# Shaping an antibody Fv against a nucleoside triphosphate pyrophosphohydrolase

A glutamate projected from a helix of the target, a Roseobacteraceae nucleoside triphosphate pyrophosphohydrolase, and accepted hydrogen bonds from the starting antibody's heavy-chain CDR3. Arginines lay beside it, and nearby loops presented phenylalanines to the light chain. All structures and binding effects described here were computed, and none has been tested by experiment.

Target: MTTTYEEFSGAKIALIEGTRVVTYLRDNKPEIPFPGLWDLAGGGQENSETPEQCALRETKEEFGLDIDASRVVWRERCQAFTDTTKHSYFLVAHITPTEIATICFGDEGQYWQMMEIEAFLSHPKAIPQLQERLARFLSSQNC

Starting Fv: VH: QVQLLESGAVLARPGTSVKISCKASGFDFLYYFMHWVKQRPGQGLEWIGGNFFAKGVEMYDPKFQGRVTITADTSTSTVFMELSSLRSEDTAVYYCARSWEGVLDYWGQGTLVTVSS VL: DIQMTQSPSSLSASVGDRVTITCKASQDIDILLSWYQQKPEKAPKSLIYYADVLLDGVPSRFSGSGSGTDYTLTISSLQPEDFATYYCLQSFEYPRTFGGGTKVEIK

Predicted structure:
């Protein structure tokens, strides 16, 4: 078994139930990136995590959801925008209505909601690279 | 190879409508945001609108809202833009473009629409 | 709507010169800015996205920088083929908005 550690910027995950995705509204602070925009779960790499470990750790921290890595159905390696010398990852997992009912939103962000995917994709105040990355996942589902 | 091939130049009278086309090849245009951009003679670039056809998502610049309709024919992989109630200031080259990671990475060759009184 | 103010509107320079073009956004756009080159009677060509990442095939003499509201495109050593008009585009929100353009003329 050979595992190459990769230093990456971070991982985002679309947690999808039916036609909806878990979103949250970022704090409206001028010192952070994308203030006041709709965002998906995820964040920066800590320690020697894999992209799945990173996104799922952030999911637990931000939403109180324990999702096993086997639930991840999509993984895209992308150009990072927070450090353009690195890559970032975009992931997708499906969740259940029971899991949604257990969500306990943390302190980062204003509030969360299940947003219709079509609404997220057209939202004028959603993080635009996440709109396009989610669109690419949707394309892959036509195979 | 990604290509966007637009329809030929059009001469139109004020008050009428024009419908121009953009044929996509080398990619599945339904799953990319597709944009239209206007350029008046000697002027800069102006964004008109964009669509994500797979999910019926559409956005238009307010300046064009109500006069522009963007549609697609999946059987021919073609995007259409129809502009109604034409005015002389609609004389311009109209480009279709594909968006990737926020950049318009592939462009059509442009369609000249001339509105003459 | 986000306004993009591009300067200068035109400039003249000699082959080999360092050329700098700026775009200023009316609000923070978090590096969601791309640069385009347009030669006469041609469609625009994308050069840079995410403010500083070169598209494949773009010569290394082109570079981008900036953050927040202030962004620059630099051509480190101007070549005759760089005669063109350059545009920035913000992709932070809809509607998308272009800068007014900078025409680069070579003496």
């Amino acid at each position: 078994m050979t595992t190459t550690y990769e230093e990456f910027s971070g991982a985002k995950i679309a947690l999808i139930e039916g036609t909806r995705v878990v979103t949250y509204l970022r704090d409206n602070k001028p010192e952070i990136p994308f203030p006041g925009l709709w965002d998906l779960a995820g964040g920066g790499q800590e320690n020697s995590e894999t992209p799945e470990q990173c996104a799922l750790r952030e999911t637990k921290e931000e939403f109180g959801l324990d999702i096993d890595a086997s639930r991840v159905v999509w993984r895209e390696r992308c150009q990072a925008f927070t450090d353009t010398t690195k890559h970032s990852y975009f992931l997708v997992a499906h969740i259940t209505p029971t899991e949604i009912a257990t969500i306990c939103f943390g302190d980062e962000g204003q509030y969360w909601q299940m947003m219709e995917i079509e609404a997220f994709l057209s939202h004028p105040k959603a993080i635009p690279q996440l709109q396009e990355r989610l669109a690419r996942f949707l394309s892959s589902q036509n195979c | 190879q990604v290509q966007l091939l637009e329809s030929g130049a059009v001469l139109a009278r004020p008050g009428t409508s024009v419908k121009i086309s953009c044929k996509a090849s080398g990619f599945d245009f339904l799953y990319y945001f597709m944009h239209w951009v206007k350029q008046r003679p000697g002027q800069g670039l102006e964004w008109i609108g964009g669509n994500f056809f797979a999910k019926g998502v559409e956005m238009y610049d307010p300046k064009f809202q109500g006069r522009v309709t963007i549609t697609a024919d999946t059987s021919t992989s073609t995007v259409f833009m129809e502009l109604s109630s034409l005015r002389s200031e609609d004389t311009a080259v109209y480009y279709c473009a594909r968006s990737w990671e926020g950049v318009l990475d592939y462009w059509g060759q442009g369609t000249l629409v001339t509105v003459s009184s | 709507d986000i306004q993009m103010t591009q300067s200068p509107s035109s400039l003249s320079a000699s082959v080999g010169d360092r050329v700098t073009i700026t775009c200023k956004a009316s609000q923070d756009i978090d590096i969601l800015l791309s640069w385009y080159q347009q030669k006469p009677e041609k469609a625009p060509k994308s050069l840079i996205y995410y403010a500083d990442v070169l598209l494949d095939g773009v010569p290394s003499r082109f570079s981008g920088s900036g953050s927040g509201t202030d962004y620059t495109l630099t051509i480190s050593s101007l070549q005759p083929e760089d005669f063109a008009t350059y545009y920035c585009l913000q992709s932070f929100e809809y509607p998308r908005t272009f800068g007014g353009g900078t025409k680069v003329e070579i003496k």

Residues are numbered sequentially along each chain. Each variant was built on, and compared with, the working design, the best one up to that point.

## Light-chain Leu32Phe/Val53Leu

Leu32 lay against target Phe34, Pro128 and Gln129, and Val53 against target Gln79 and Thr84. The variant was predicted to bind far worse and was discarded. It could not be placed reliably on the target, perhaps because a rigid ring did not fit the leucine's space.

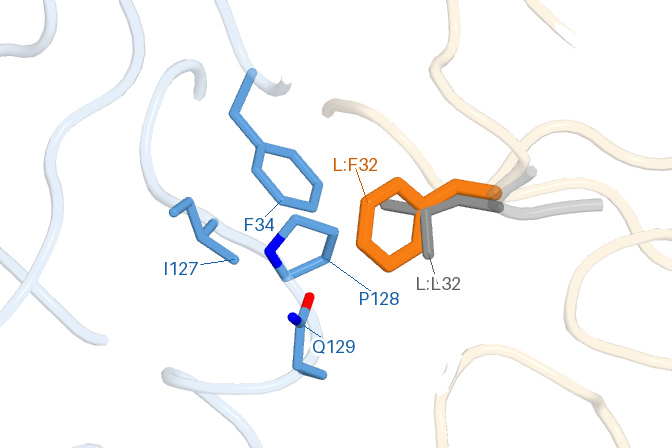
Light-chain Leu32Phe near target Phe34, Pro128 and Gln129, with the old side chain gray, the new one orange and target residues blue. Throughout, dashed lines are the polar contacts of just the one model drawn; the discussion ignores those that don't recur across predictions.

## Light-chain Phe92Leu

Phe92, in CDR3, touched target Phe34 and Leu37. The replacement was expected to help, and it entered the working design. Leucine retained only the Phe34 contact, so the contacts did not explain the gain; a smaller hydrophobic group may simply have fitted more easily.

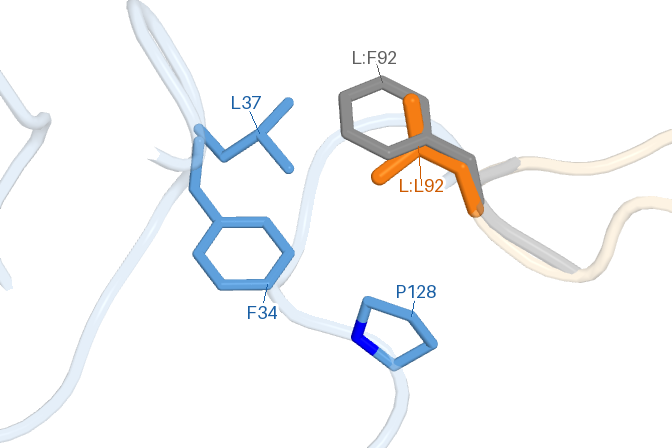
Light-chain Phe92Leu beside target Phe34, Leu37 and Pro128.

## Light-chain Asp52Glu/Leu92Gln

Asp52 hydrogen-bonded to target Thr84, while Leu92 rested on target Phe34. This pair was inferior by the score and was dropped. Glu52 preserved the bond, but Gln92 only grazed its nonpolar surroundings, making lost hydrophobic packing the likelier cause.

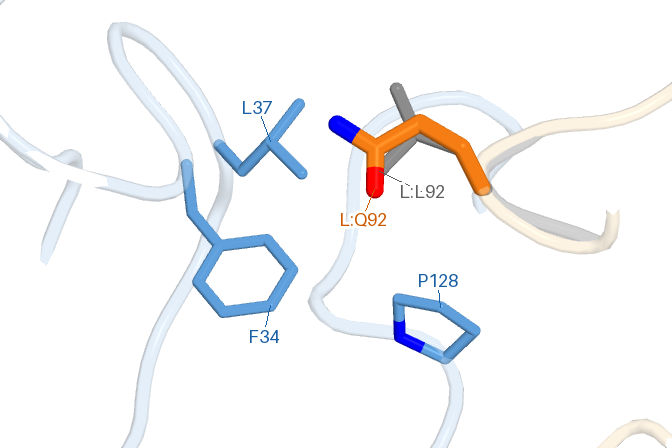
Light-chain Leu92Gln beside target Phe34, Leu37 and Pro128.

## Heavy-chain Lys55Phe with light-chain Asp30Ser/Leu92Phe

Lys55 lay along target Glu118, Leu121 and Leu138. Asp30 touched target Pro33 and bonded to the backbone of Phe34, the residue Leu92 packed against. Predicted binding was worse, so the working design stood. Phe55 added target Ile117, but Ser30 lost Pro33 and the backbone bond. Restoring Phe92 also undid an earlier gain, so the cost may have been shared.

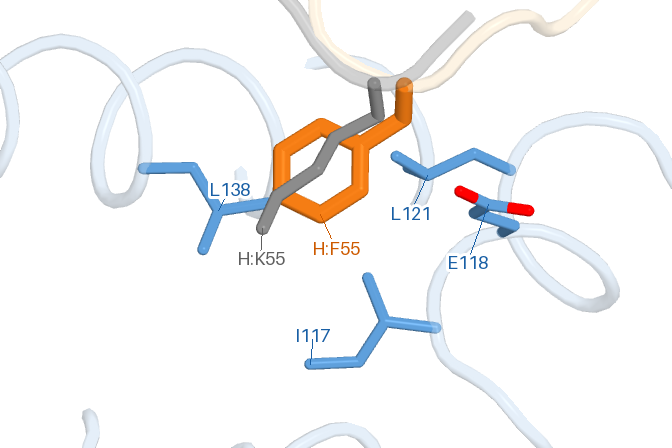
Heavy-chain Lys55Phe near target Ile117, Glu118, Leu121 and Leu138.

## Heavy-chain Tyr31His with light-chain Asp30Gln

Tyr31 covered target Leu138, Ser139 and Asn142; Asp30 met target Pro33 and Phe34. The variant was predicted to bind better and became the working design. His31 touched only Ser139, while Gln30 kept the aspartate's contacts, including the backbone bond. A neutral amide may suit this nonpolar loop, although neither replacement was tested alone.

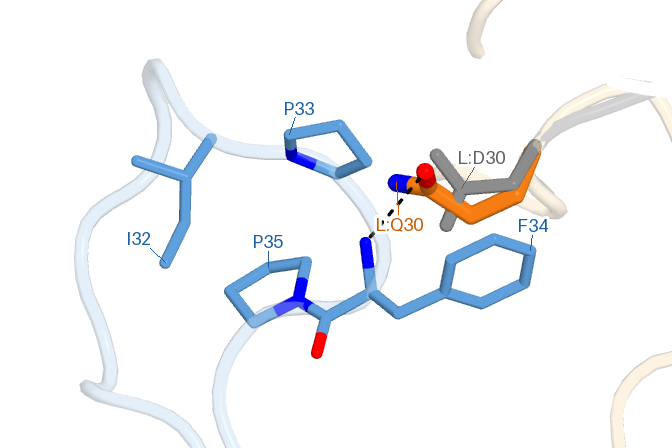
Light-chain Asp30Gln beside target Ile32, Pro33, Phe34 and Pro35.

## Light-chain Leu32Ala/Leu92Phe

Both leucines contacted target Phe34, and Leu32 also reached Pro128 and Gln129. Together the replacements were expected to hurt greatly, and neither was kept. Phe92 regained target Leu37, but Ala32 made no lasting contact. Alongside the Leu32Phe result, this suggested that position 32 needed a medium-sized side chain.

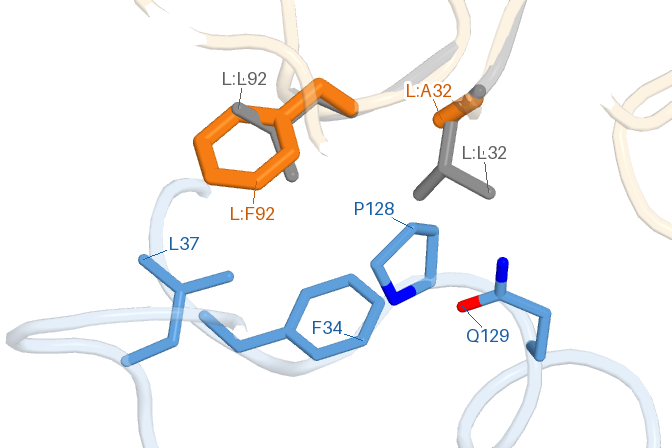
Light-chain Leu32Ala/Leu92Phe near target Phe34, Leu37, Pro128 and Gln129.

## Heavy-chain Leu30Asn with light-chain Gln30Met

Leu30 only brushed target Ser139, and Gln30 bonded to the target's Phe34 backbone. Predicted binding hardly changed, and the working design was retained. Asn30 formed a backbone hydrogen bond with Ser139, while Met30 traded its bond for contact with target Pro35. Gains and losses may have balanced.

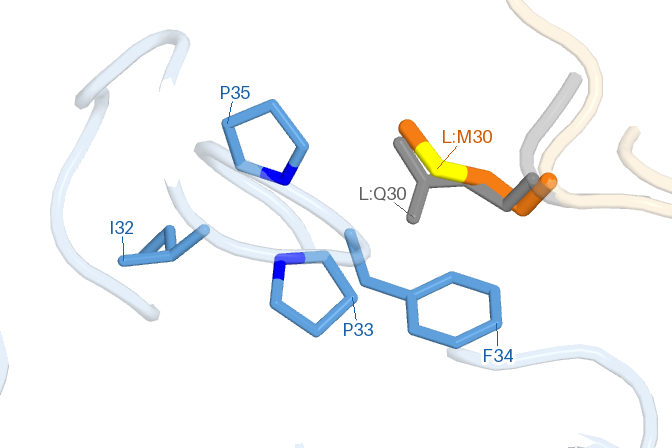
Light-chain Gln30Met beside target Pro33, Phe34 and Pro35.

## Light-chain Leu92Asp/Tyr94Phe

Leu92 sat against target Phe34, and Tyr94 skimmed target Gln131. By the score this variant was far inferior, and it was rejected. Phe94 remained marginal, while Asp92 scarcely reached target Phe34 and Pro128. A carboxylate is costly to strip of water, and these nonpolar neighbors probably offered no compensation.

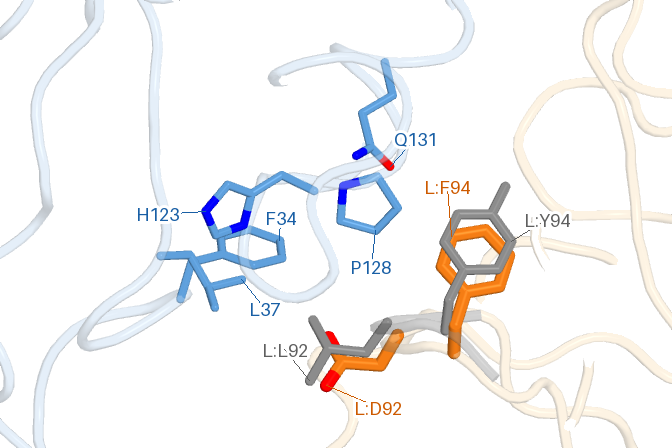
Light-chain Leu92Asp/Tyr94Phe near target Phe34, Leu37, Pro128 and Gln131.

## Heavy-chain Phe52Ile/Gly102Ala with light-chain Tyr49Glu

Phe52 touched target Leu121 and Ala135, the Gly102 backbone bonded to target Glu132, and framework Tyr49 met target Gln79. The variant was about level by the score and was not adopted. Ile52 lost Leu121 and Glu49 lost steady contact, whereas Ala102 kept its bond and added target Pro128, possibly offsetting those losses.

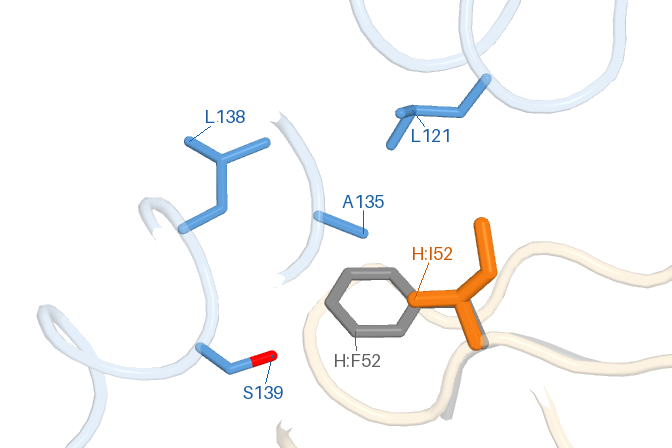
Heavy-chain Phe52Ile near target Leu121 and Ala135.

## Heavy-chain Gly102Thr with light-chain Glu93Leu

Gly102 held target Glu132 through its backbone, and Glu93 formed a salt bridge with target Lys125. These replacements were expected to help, and both were carried forward. Thr102 kept the bond and packed against target Pro128 and Gln129, while Leu93 lay along Lys125. Filling the space beside glycine plausibly outweighed the lost charge pair.

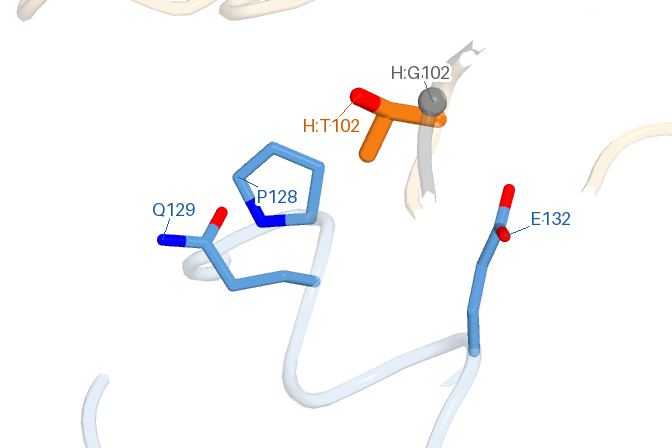
Heavy-chain Gly102Thr beside target Pro128, Gln129 and Glu132.

## Heavy-chain Phe52Ile/Ser99His with light-chain Tyr50Leu

Phe52 contacted target Leu121 and Ala135, Ser99 bonded to target Glu132, and Tyr50 lay against target Gln79 and Phe81. The combination was predicted to bind much worse and was set aside. No dependable binding arrangement emerged. Because Ile52 had been tolerated earlier, crowding by His99 or loss of the Tyr50 ring seemed more likely responsible.

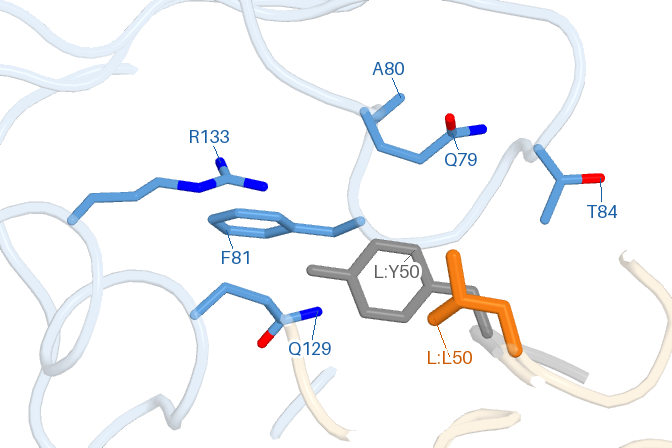
Light-chain Tyr50Leu near target Gln79, Phe81 and Thr84.

## Heavy-chain Glu101Thr with light-chain Gln30Leu/Tyr49Ser

Glu101 formed salt bridges with target Arg133 and Arg136 and a backbone bond with Glu132. Gln30 met target Pro33 and Phe34, and Tyr49 touched target Gln79. The changes were expected to hurt severely and were abandoned. The binding position became uncertain. Both light-chain sites had tolerated other replacements, which pointed toward the missing salt bridges without proving it.

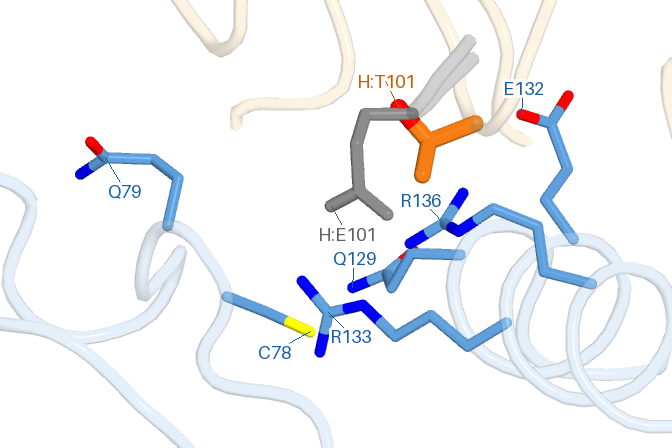
Heavy-chain Glu101Thr, overlaid on the earlier design's pose, near target Glu132, Arg133 and Arg136.

## Heavy-chain Ser99Thr with light-chain Leu93Gly

Ser99 hydrogen-bonded to target Glu132, and Leu93 touched target Lys125. No real change in binding was predicted, so the working design remained. Thr99 preserved the bond and added packing, while Gly93 lost contact. A small hydroxyl-bearing residue apparently sufficed at 99, and position 93 seemed to contribute little.

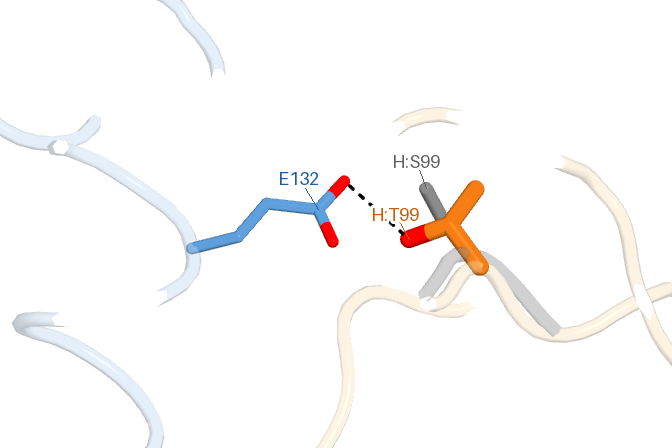
Heavy-chain Ser99Thr beside target Glu132.

## Heavy-chain Leu30Asn/Lys55Trp

Leu30 now made a backbone bond with target Ser139, and Lys55 lay across target Leu121 and Leu138. The score showed essentially a tie, and neither replacement was kept. Asn30 maintained the bond, and Trp55 added target Ile117. As with Phe55, wider aromatic coverage brought no evident benefit.

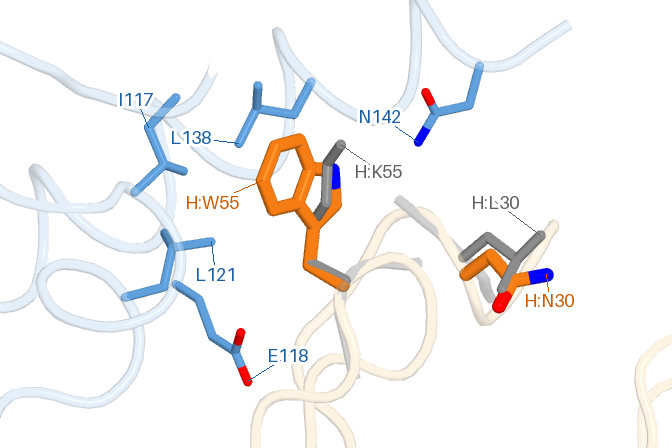
Heavy-chain Leu30Asn/Lys55Trp near target Ile117, Leu121, Leu138 and Asn142.

## Heavy-chain Ala54Leu/Lys55Met with light-chain Tyr94Lys

Ala54 hardly reached target Ser139 and Asn142, Lys55 contacted target Leu121 and Leu138, and Tyr94 grazed target His123, Pro124 and Gln131. Superior by the score, this variant became the working design. Leu54 packed against Ser139 and Asn142, Met55 retained Leu121, and Lys94 hydrogen-bonded to Gln131. Light-chain Arg96 also gained a salt bridge with target Glu132. Firmer contacts at loosely fitted positions probably helped, though their separate contributions were unresolved.

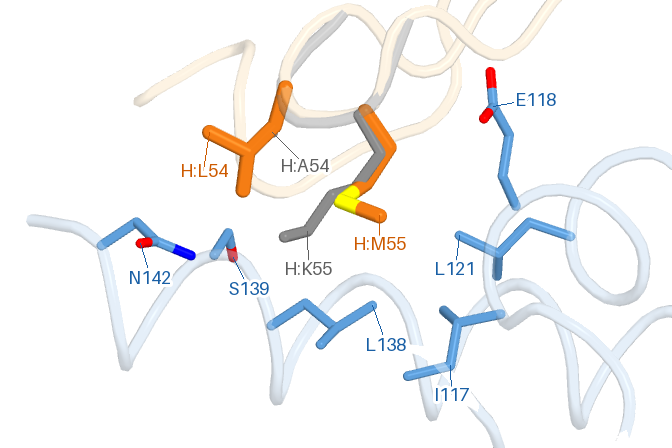
Heavy-chain Ala54Leu/Lys55Met near target Leu121, Leu138, Ser139 and Asn142.

## Light-chain Asp52Asn/Val53Leu

Asp52 bonded to target Thr84, and Val53 touched target Gln79 and Thr84. The pair was expected neither to help nor to hurt, and it was not retained. Asn52 lost the bond, while Leu53 kept the valine's contacts. This tolerance suggested that Leu32Phe had caused the first variant's poor result.

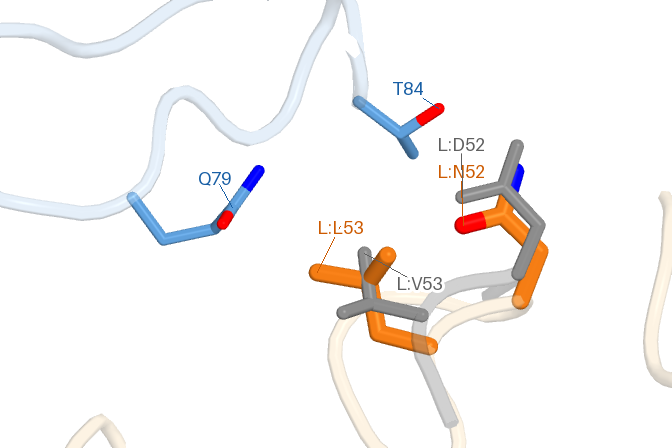
Light-chain Asp52Asn/Val53Leu beside target Gln79 and Thr84.

## The resulting design

The best design carried heavy-chain Tyr31His/Ala54Leu/Lys55Met/Gly102Thr and light-chain Asp30Gln/Phe92Leu/Glu93Leu/Tyr94Lys. It was predicted to bind far better than the starting Fv, with a confidently modeled interface.

Final Fv: VH: QVQLLESGAVLARPGTSVKISCKASGFDFLHYFMHWVKQRPGQGLEWIGGNFFLMGVEMYDPKFQGRVTITADTSTSTVFMELSSLRSEDTAVYYCARSWETVLDYWGQGTLVTVSS VL: DIQMTQSPSSLSASVGDRVTITCKASQDIQILLSWYQQKPEKAPKSLIYYADVLLDGVPSRFSGSGSGTDYTLTISSLQPEDFATYYCLQSLLKPRTFGGGTKVEIK

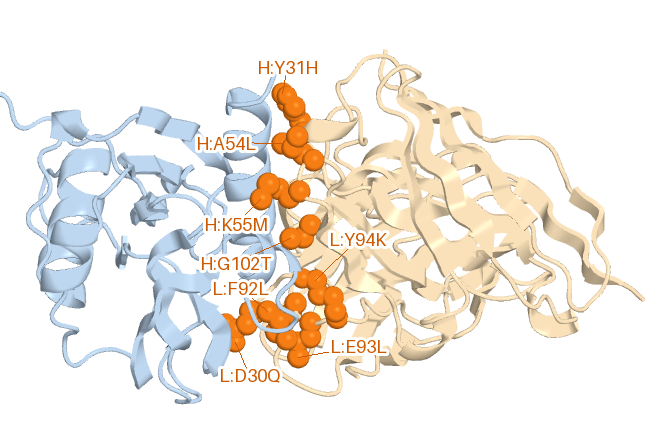
The final complex, with the target pale blue, the binder pale orange and side chains that differ from the start shown as orange spheres.

## What the target wants from a binder

At the charged helix, the predictions favored an acidic heavy-chain Glu101 facing target Arg133 and Arg136. Target Glu132 was best served by a small hydroxyl at heavy-chain 99 and backbone bonds from 101 and 102, with threonine at 102 also covering target Pro128 and Gln129.

Around target Phe34, they favored leucines at light-chain 32 and 92, and glutamine or methionine at light-chain 30. Toward the edges, the preferred design had aliphatic residues at heavy-chain 54 and 55, a hydrogen-bond donor at light-chain 94 for target Gln131, and light-chain Tyr50 against target Phe81. The target's Lys125 salt bridge and Thr84 hydrogen bond appeared dispensable.

The predictions argued against markedly enlarging or shrinking light-chain Leu32, placing polar or aromatic residues at light-chain 92, crowding heavy-chain 99, or removing the charge at heavy-chain 101. Most of these preferences were inferred from combined replacements; only Phe92Leu was examined alone.